The starting design is a 72-residue minibinder that lays its third helix across the strands of its target, a DUF4440 domain-containing protein from Actinomycetes.

Target sequence: MGDRGGAAAAGAPRARLAQARRELLDPEFTEVGRSGRRWNRETMLAELPAMDGPDTTGPQRRRVRVTDMVGRLLAPDLVHLTYATEVNGARALRSSLWRRNADGAWRLYYHQGTPAP

Starting binder sequence: DDDDEDDDEFEQAFKKIGKLVASHYRDAKKKIEEIFSKAAEKTKNSAEKIFLQVYKNYYLWALIFDYYFKDQ

A model of the two together, with the target as the first chain:
Amino acid sequence: MGDRGGAAAAGAPRARLAQARRELLDPEFTEVGRSGRRWNRETMLAELPAMDGPDTTGPQRRRVRVTDMVGRLLAPDLVHLTYATEVNGARALRSSLWRRNADGAWRLYYHQGTPAP
Amino acid sequence: DDDDEDDDEFEQAFKKIGKLVASHYRDAKKKIEEIFSKAAEKTKNSAEKIFLQVYKNYYLWALIFDYYFKDQ
């Protein structure tokens, strides 16, 4: 099948995004989004191919403003990030835990977003 | 919103990355990696190197899930 072959050239952008997502998520990743929706690694990886990748209609259409970023090293293998985002006037406060895995890579272990005024 | 020019390399890297997030994924990924590699070369502090690795991966994550933050 020339139009479907997994990592075939026609599917390369989605395959690269899927691989990048797998490379950044901790095996035990979980999240509660600003909408209250819960995610884990399996559901995050399965659902994201149904969403389009980064917005390709133009950089001006998708502006996520990140402010007040603070990182704290809570343990040699654990970093806590807190920050605010604003997209189209919708503001959220966010908390993420990044953990160093046995292979040395820092992966997203936990994320939570909370709607803010 | 005029920035203080006494910002360290970490703060300057953040500002550059914010400008790149809206570009095409492959080009943005390459630039993010270049920016953090340059910042890491200029720091000898091991905690700061850890933060640079985590911030890099955060921005790669944000780039991949940009519209995710809009809805989630």

Binder residues from Ile50 to Tyr58 cover a largely hydrophobic stretch that includes the target's Met69, Leu73, Val79, Leu81, Trp98 and Trp106. Farther along, binder Trp61, Ile64 and Phe65 meet the target's helices, and Tyr68 hydrogen bonds to target Glu31. All structures and changes in binding described here are computed, and none has been confirmed by measurement.

## Variant 1: Tyr55Glu

With Tyr55Glu, predicted binding is weaker. The binder's tyrosine lies against target Met69 and Leu81 and hydrogen bonds to the backbone of Gly71. The variant cannot be placed reliably, plausibly because glutamate trades a broad ring for a charge beside nonpolar side chains.

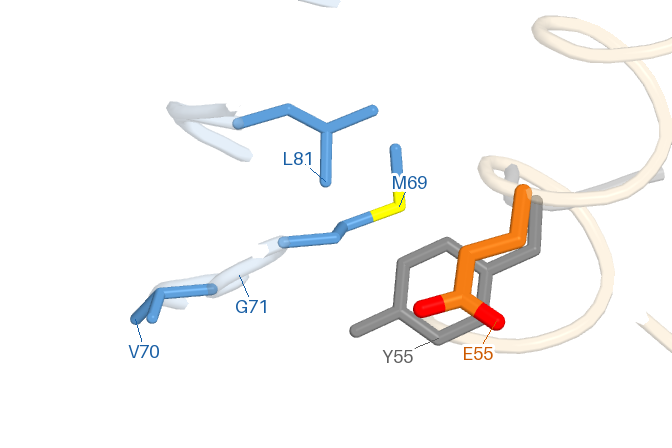
Tyr55Glu near target Met69, Gly71 and Leu81, with the old side chain gray, the new one orange and target residues blue. Each close-up shows one of several predicted models, with close polar atoms joined by dashes; the text counts only contacts that most of the models share.

## Variant 2: Tyr55Asn + Gln72Met

Tyr55Asn + Gln72Met is disfavored by the calculation, and its pose is uncertain. Asparagine is too short to replace the tyrosine ring, while the binder's terminal Gln72 only grazes target Gly33, Arg34, Trp39 and Arg94. Losing the ring is a plausible cause, but the two effects cannot be separated.

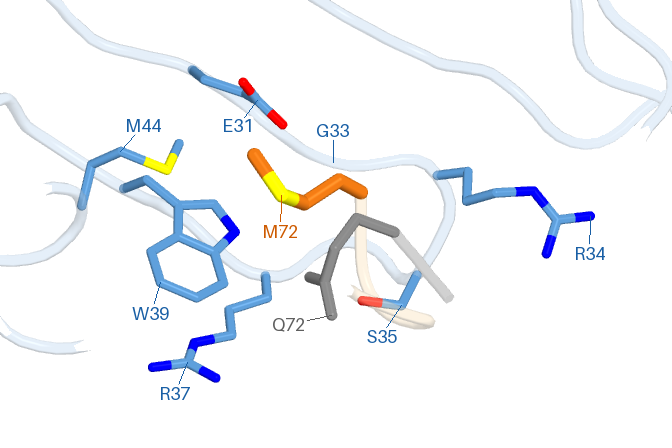
Gln72Met near target Gly33, Arg34 and Trp39.

## Variant 3: Tyr58Lys

Tyr58Lys is predicted to bind far more weakly. Binder Tyr58 nestles among target Met69, Leu81, Tyr83 and Trp98, and no dependable pose emerges without it. A flexible, charged lysine probably cannot fill this aromatic and aliphatic site.

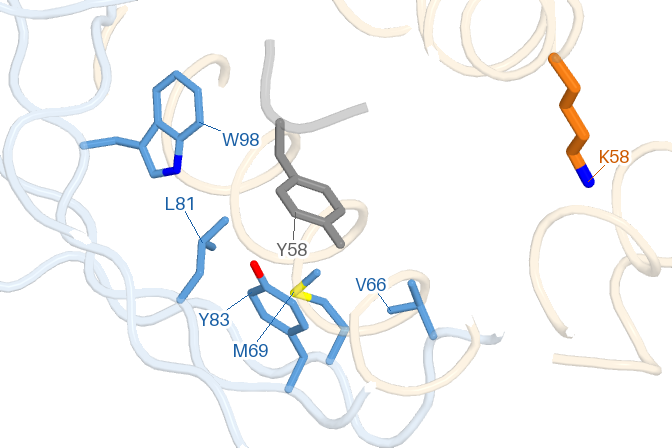
Tyr58Lys, laid onto the earlier pose, with target Met69, Leu81, Tyr83 and Trp98.

## Variant 4: Gln72Thr

Gln72Thr leaves predicted binding about the same. Where glutamine made only glancing contact, threonine touches target Glu31 and Trp39, and its backbone hydrogen bonds to Arg34 and Arg94. These added contacts bring no clear benefit, so the starting design remains the running best.

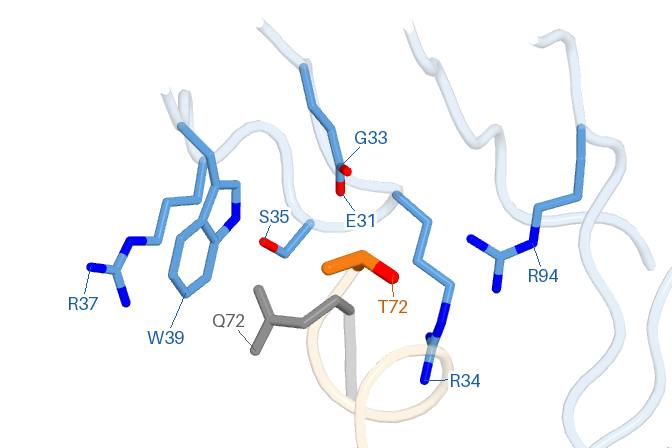
Gln72Thr near target Glu31, Arg34, Trp39 and Arg94.

## Variant 5: Asn57Tyr

Asn57Tyr is inferior by the score. The binder's asparagine fits against target Leu24 and Trp98 while hydrogen bonding to the backbone of Trp106. With tyrosine the pose becomes unreliable, suggesting that the site lacks room for a large ring.

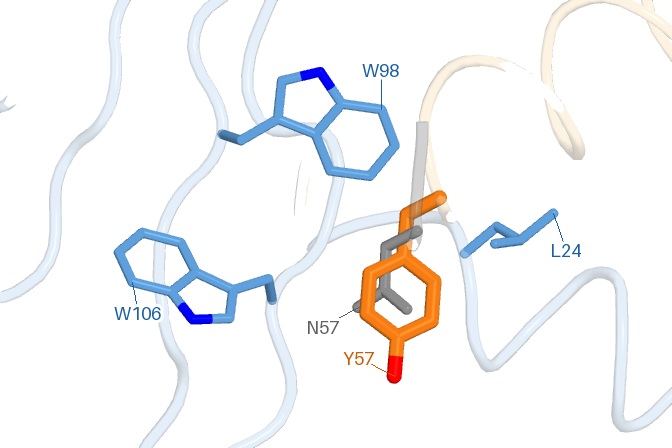
Asn57Tyr with target Leu24, Trp98 and Trp106.

## Variant 6: Ala22Ser

The calculation is essentially indifferent to Ala22Ser. This binder loop residue has no lasting contact as alanine and only brushes target Arg61 as serine. The mutation is not kept.

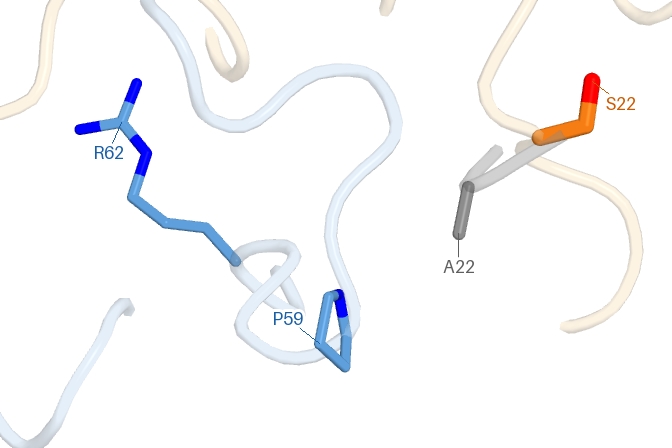
Ala22Ser near target Pro59 and Arg62.

## Variant 7: Tyr68His

With Tyr68His, predicted binding is stronger, and the variant becomes the running best. Histidine keeps the hydrogen bond to target Glu31 and the contact with Met44, and adds Trp39 and Leu48. Binder Phe65 also reaches target Leu25, Tyr67 reaches Pro49, and the Lys70 backbone bonds to Arg34. The smaller polar ring may let this end of the helix settle more closely.

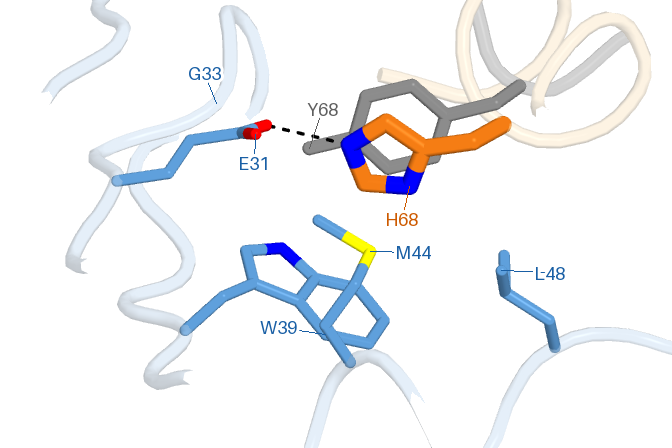
Tyr68His with target Glu31, Trp39, Met44 and Leu48.

## Variant 8: His68Phe

His68Phe is predicted to bind more weakly than the running best. The pose shifts, and phenylalanine lies against target Leu17 and Met51, away from histidine's partners. Tyrosine and histidine can both donate a hydrogen bond to target Glu31 and phenylalanine cannot, so that bond probably helps locate the helix.

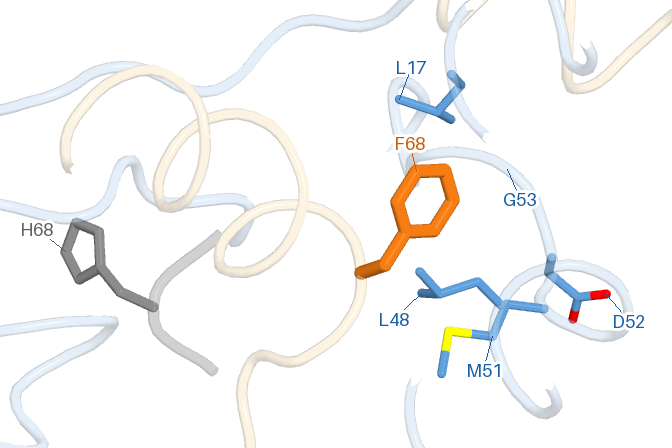
His68Phe, with the old binder laid onto the new pose, near target Leu17, Leu48 and Met51.

## Variant 9: Ile50Leu + Phe65Tyr

Predicted binding is weaker for Ile50Leu + Phe65Tyr. Binder Leu50 keeps target Trp106 but loses Leu73, while Tyr65 retains phenylalanine's contacts with Arg21, Leu25, Met44 and Leu48. The pose also shifts, and binder Lys70 leaves target Val64. Neither mutation can be blamed individually.

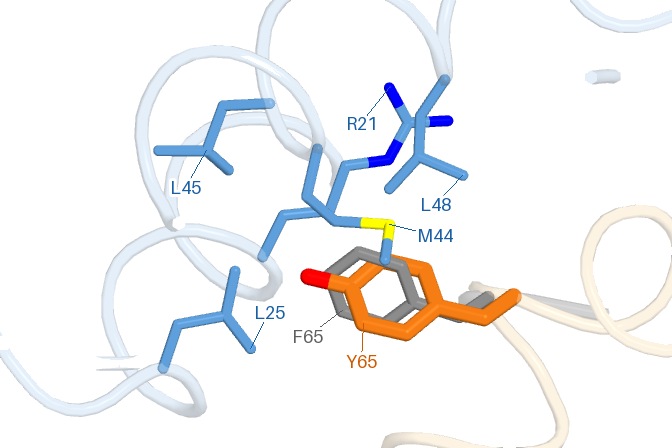
Phe65Tyr with target Arg21, Leu25, Met44 and Leu48.

## Variant 10: Tyr25His + Leu63Met

The calculation disfavors Tyr25His + Leu63Met. Tyr25, in the binder's second helix, lightly touches target Leu17 and Ala20, whereas histidine has no persistent contact. Binder position 63 has none either way. Lys70 again loses target Val64, but these small changes do not clearly explain the result.

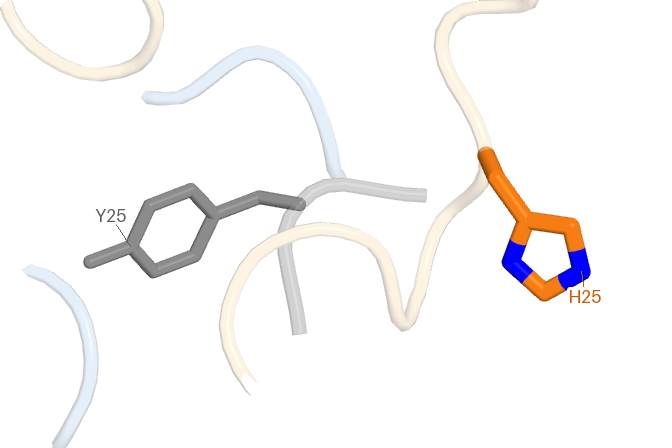
Tyr25His, with the old binder laid onto the new pose and no target residue close enough to draw.

## Variant 11: Val54Ala

Val54Ala is far inferior by the score. The binder's valine sits among target Val79, Leu81, Trp98 and Trp106, and the alanine variant has no trustworthy pose. Removing just two methyl groups probably leaves a costly gap in this hydrophobic patch.

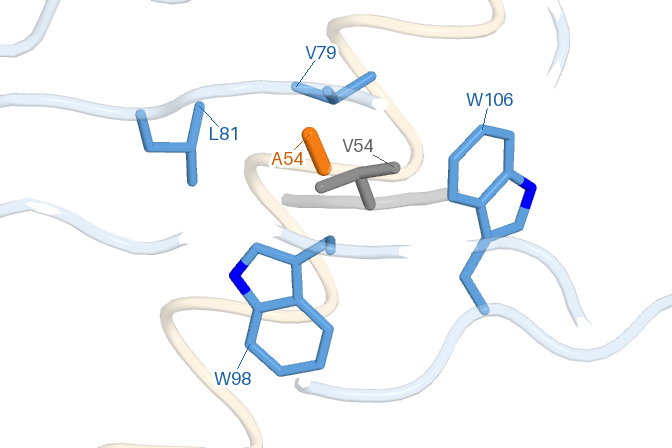
Val54Ala with target Val79, Leu81, Trp98 and Trp106.

## Variant 12: Phe65Asp

Predicted binding is roughly unchanged by Phe65Asp. The ring's contacts with target Arg21, Leu25, Met44 and Leu48 dwindle to a slight touch on Leu48. Binder Trp61 picks up target Arg21, Leu24 and Leu25 while leaving His111, which may compensate. The running best keeps Phe65.

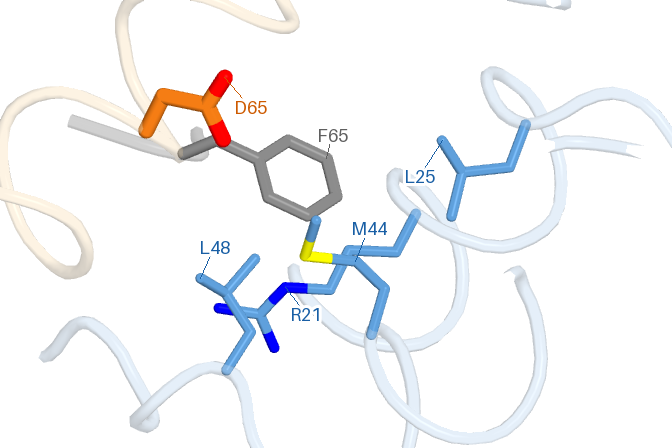
Phe65Asp with target Arg21, Leu25, Met44 and Leu48.

## Variant 13: Val21Met

Val21Met is about level by the score. Neither side chain at this binder loop position stays in contact with the target, which fits the lack of effect. Valine is retained.

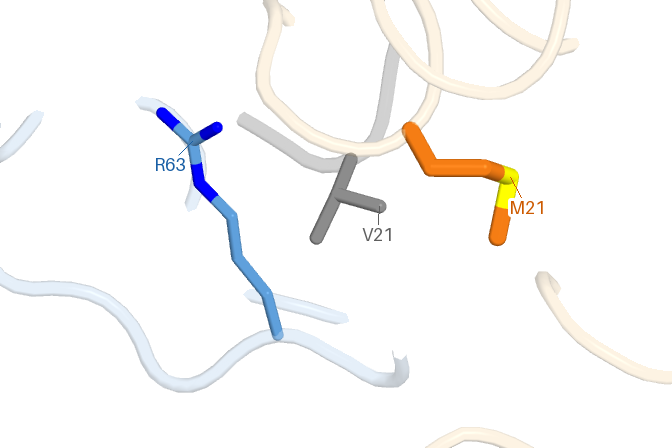
Val21Met near target Arg63.

## Variant 14: Tyr58Lys

Tyr58Lys, now made alongside His68, gives far weaker predicted binding. Once more the pose is unreliable without the ring against target Met69, Leu81, Tyr83 and Trp98. The gain at binder position 68 does not make up for it.

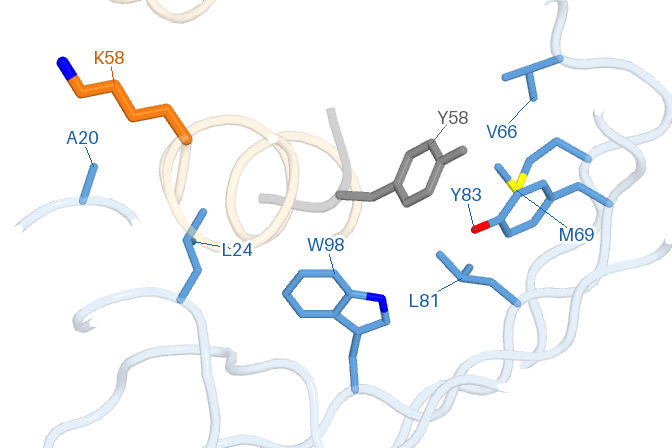
Tyr58Lys, laid onto the earlier pose, near target Met69, Leu81, Tyr83 and Trp98.

## Variant 15: Ile50Gln

Ile50Gln is neither favored nor disfavored by the calculation. Glutamine gives up target Leu73 but stays against Trp106 and hydrogen bonds to both Trp106 and Arg100. At this edge of the patch, polar bonds can apparently offset lost hydrophobic contact. The mutation is not carried forward.

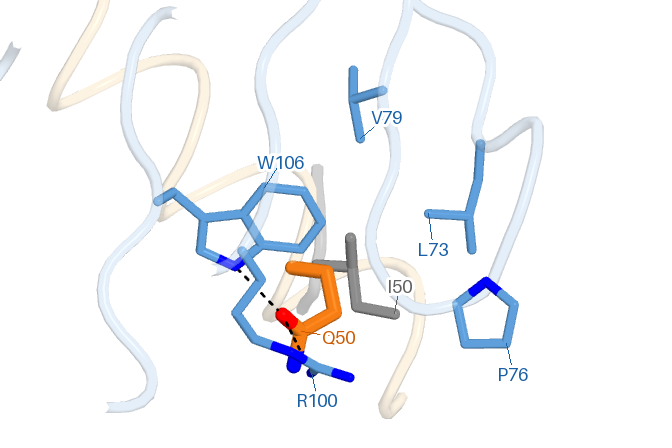
Ile50Gln with target Leu73, Arg100 and Trp106.

## Variant 16: Gln72Thr

Made alongside His68, Gln72Thr is predicted to bind more weakly. In this background binder Gln72 hydrogen bonds to target Ser35 and Trp39, and through its backbone to Arg34 and Arg94. Threonine makes backbone bonds to Arg34 and Ser35 but loses those to Trp39 and Arg94, and binder Lys70 leaves target Val64. The mutation was probably neutral earlier because glutamine then had little to lose.

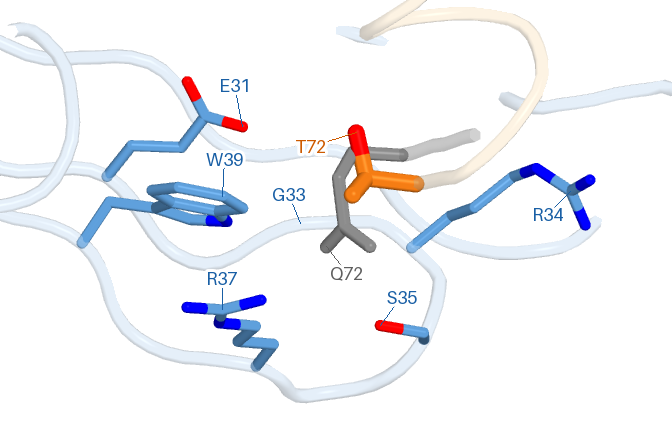
Gln72Thr near target Arg34, Ser35 and Trp39.

## Variant 17: Ile64Leu

Ile64Leu is favored by the calculation and joins His68 in the running best. Leucine trades side-chain contact with target Leu17 and Arg21 for Leu24, keeping Ala20 and the backbone hydrogen bond to Arg21. Binder Leu60 gains target Leu24 and Phe65 gains Leu45, although His68 loses Leu48. Branching farther from the backbone may fit better against the target helix.

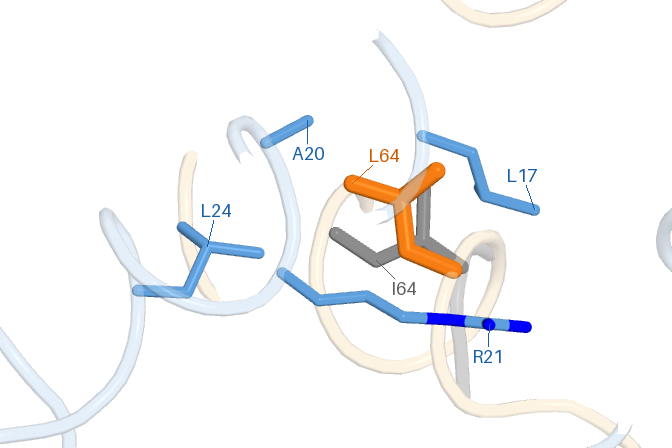
Ile64Leu with target Leu17, Ala20, Arg21 and Leu24.

## Variant 18: Glu48Ser + Asp71Arg

Glu48Ser + Asp71Arg is predicted to bind more tightly, and both mutations enter the running best. Binder position 48 has no sustained contact before or after. Asp71 only skims target Arg34, whereas Arg71 forms a salt bridge with Asp55 and rests against Gln60. Binder Tyr25 also gains hydrogen bonds to the backbone of target Asp52 and Gly53. Engaging this acidic loop is a plausible explanation, but neither mutation is tested alone.

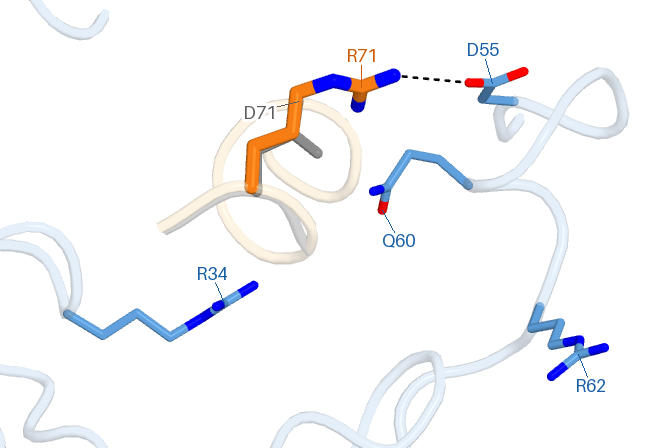
Asp71Arg with target Arg34, Asp55 and Gln60.

## Variant 19: Asn57Lys

With Asn57Lys, predicted binding is weaker. Lysine preserves the contact with target Trp98 and the hydrogen bond to the Trp106 backbone but loses Leu24. Together with the tyrosine result, this suggests that the site suits a compact side chain, and that the hydrogen bond alone is not enough.

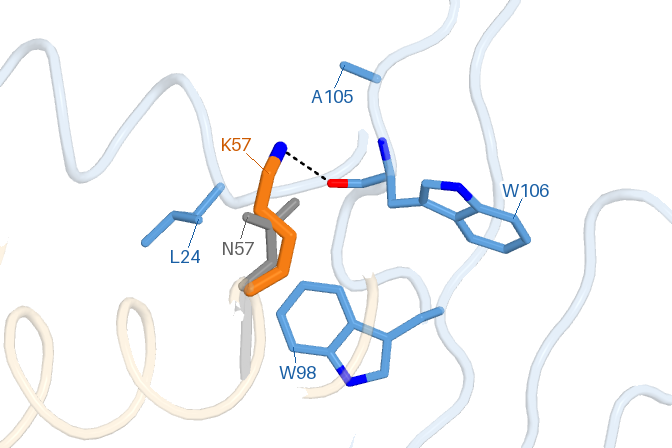
Asn57Lys with target Leu24, Trp98 and Trp106.

## The resulting design

The best design overall is variant 18, carrying Glu48Ser + Ile64Leu + Tyr68His + Asp71Arg. Its predicted binding is far stronger than that of the starting design, and its interface is modelled with confidence.

Final binder sequence: DDDDEDDDEFEQAFKKIGKLVASHYRDAKKKIEEIFSKAAEKTKNSASKIFLQVYKNYYLWALLFDYHFKRQ

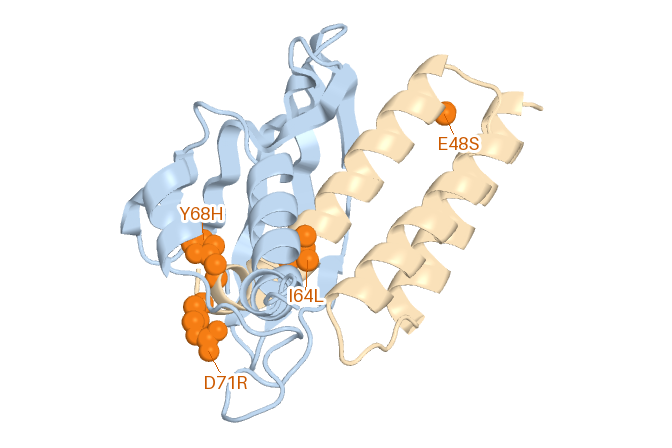
The whole final complex, with the target pale blue, the binder pale orange and side chains that differ from the start as orange spheres.

## What the target wants

The predictions favor a helix that fills the hydrophobic face of the target's strands. Binder Val54 and Tyr58 matter most among the positions tested, supplying a branched nonpolar side chain and an aromatic ring around target Leu81 and Trp98. Beside them, the calculation prefers Tyr55 against target Met69 and Gly71, and a compact Asn57 bonding to the Trp106 backbone.

Farther along, it favors leucine at binder position 64 and histidine at 68, where a small ring can hydrogen bond to target Glu31. With His68 present, glutamine is preferred at 72, near target Ser35 and Trp39. Arg71, paired with target Asp55, is favored in combination with Ser48. Binder positions 21, 22, 50 and 65 each tolerate a substitution, though none improves predicted binding.

The predictions argue against shrinking Val54, putting a charge at binder position 55 or 58, enlarging Asn57, or placing a ring at 68 that cannot bond to target Glu31.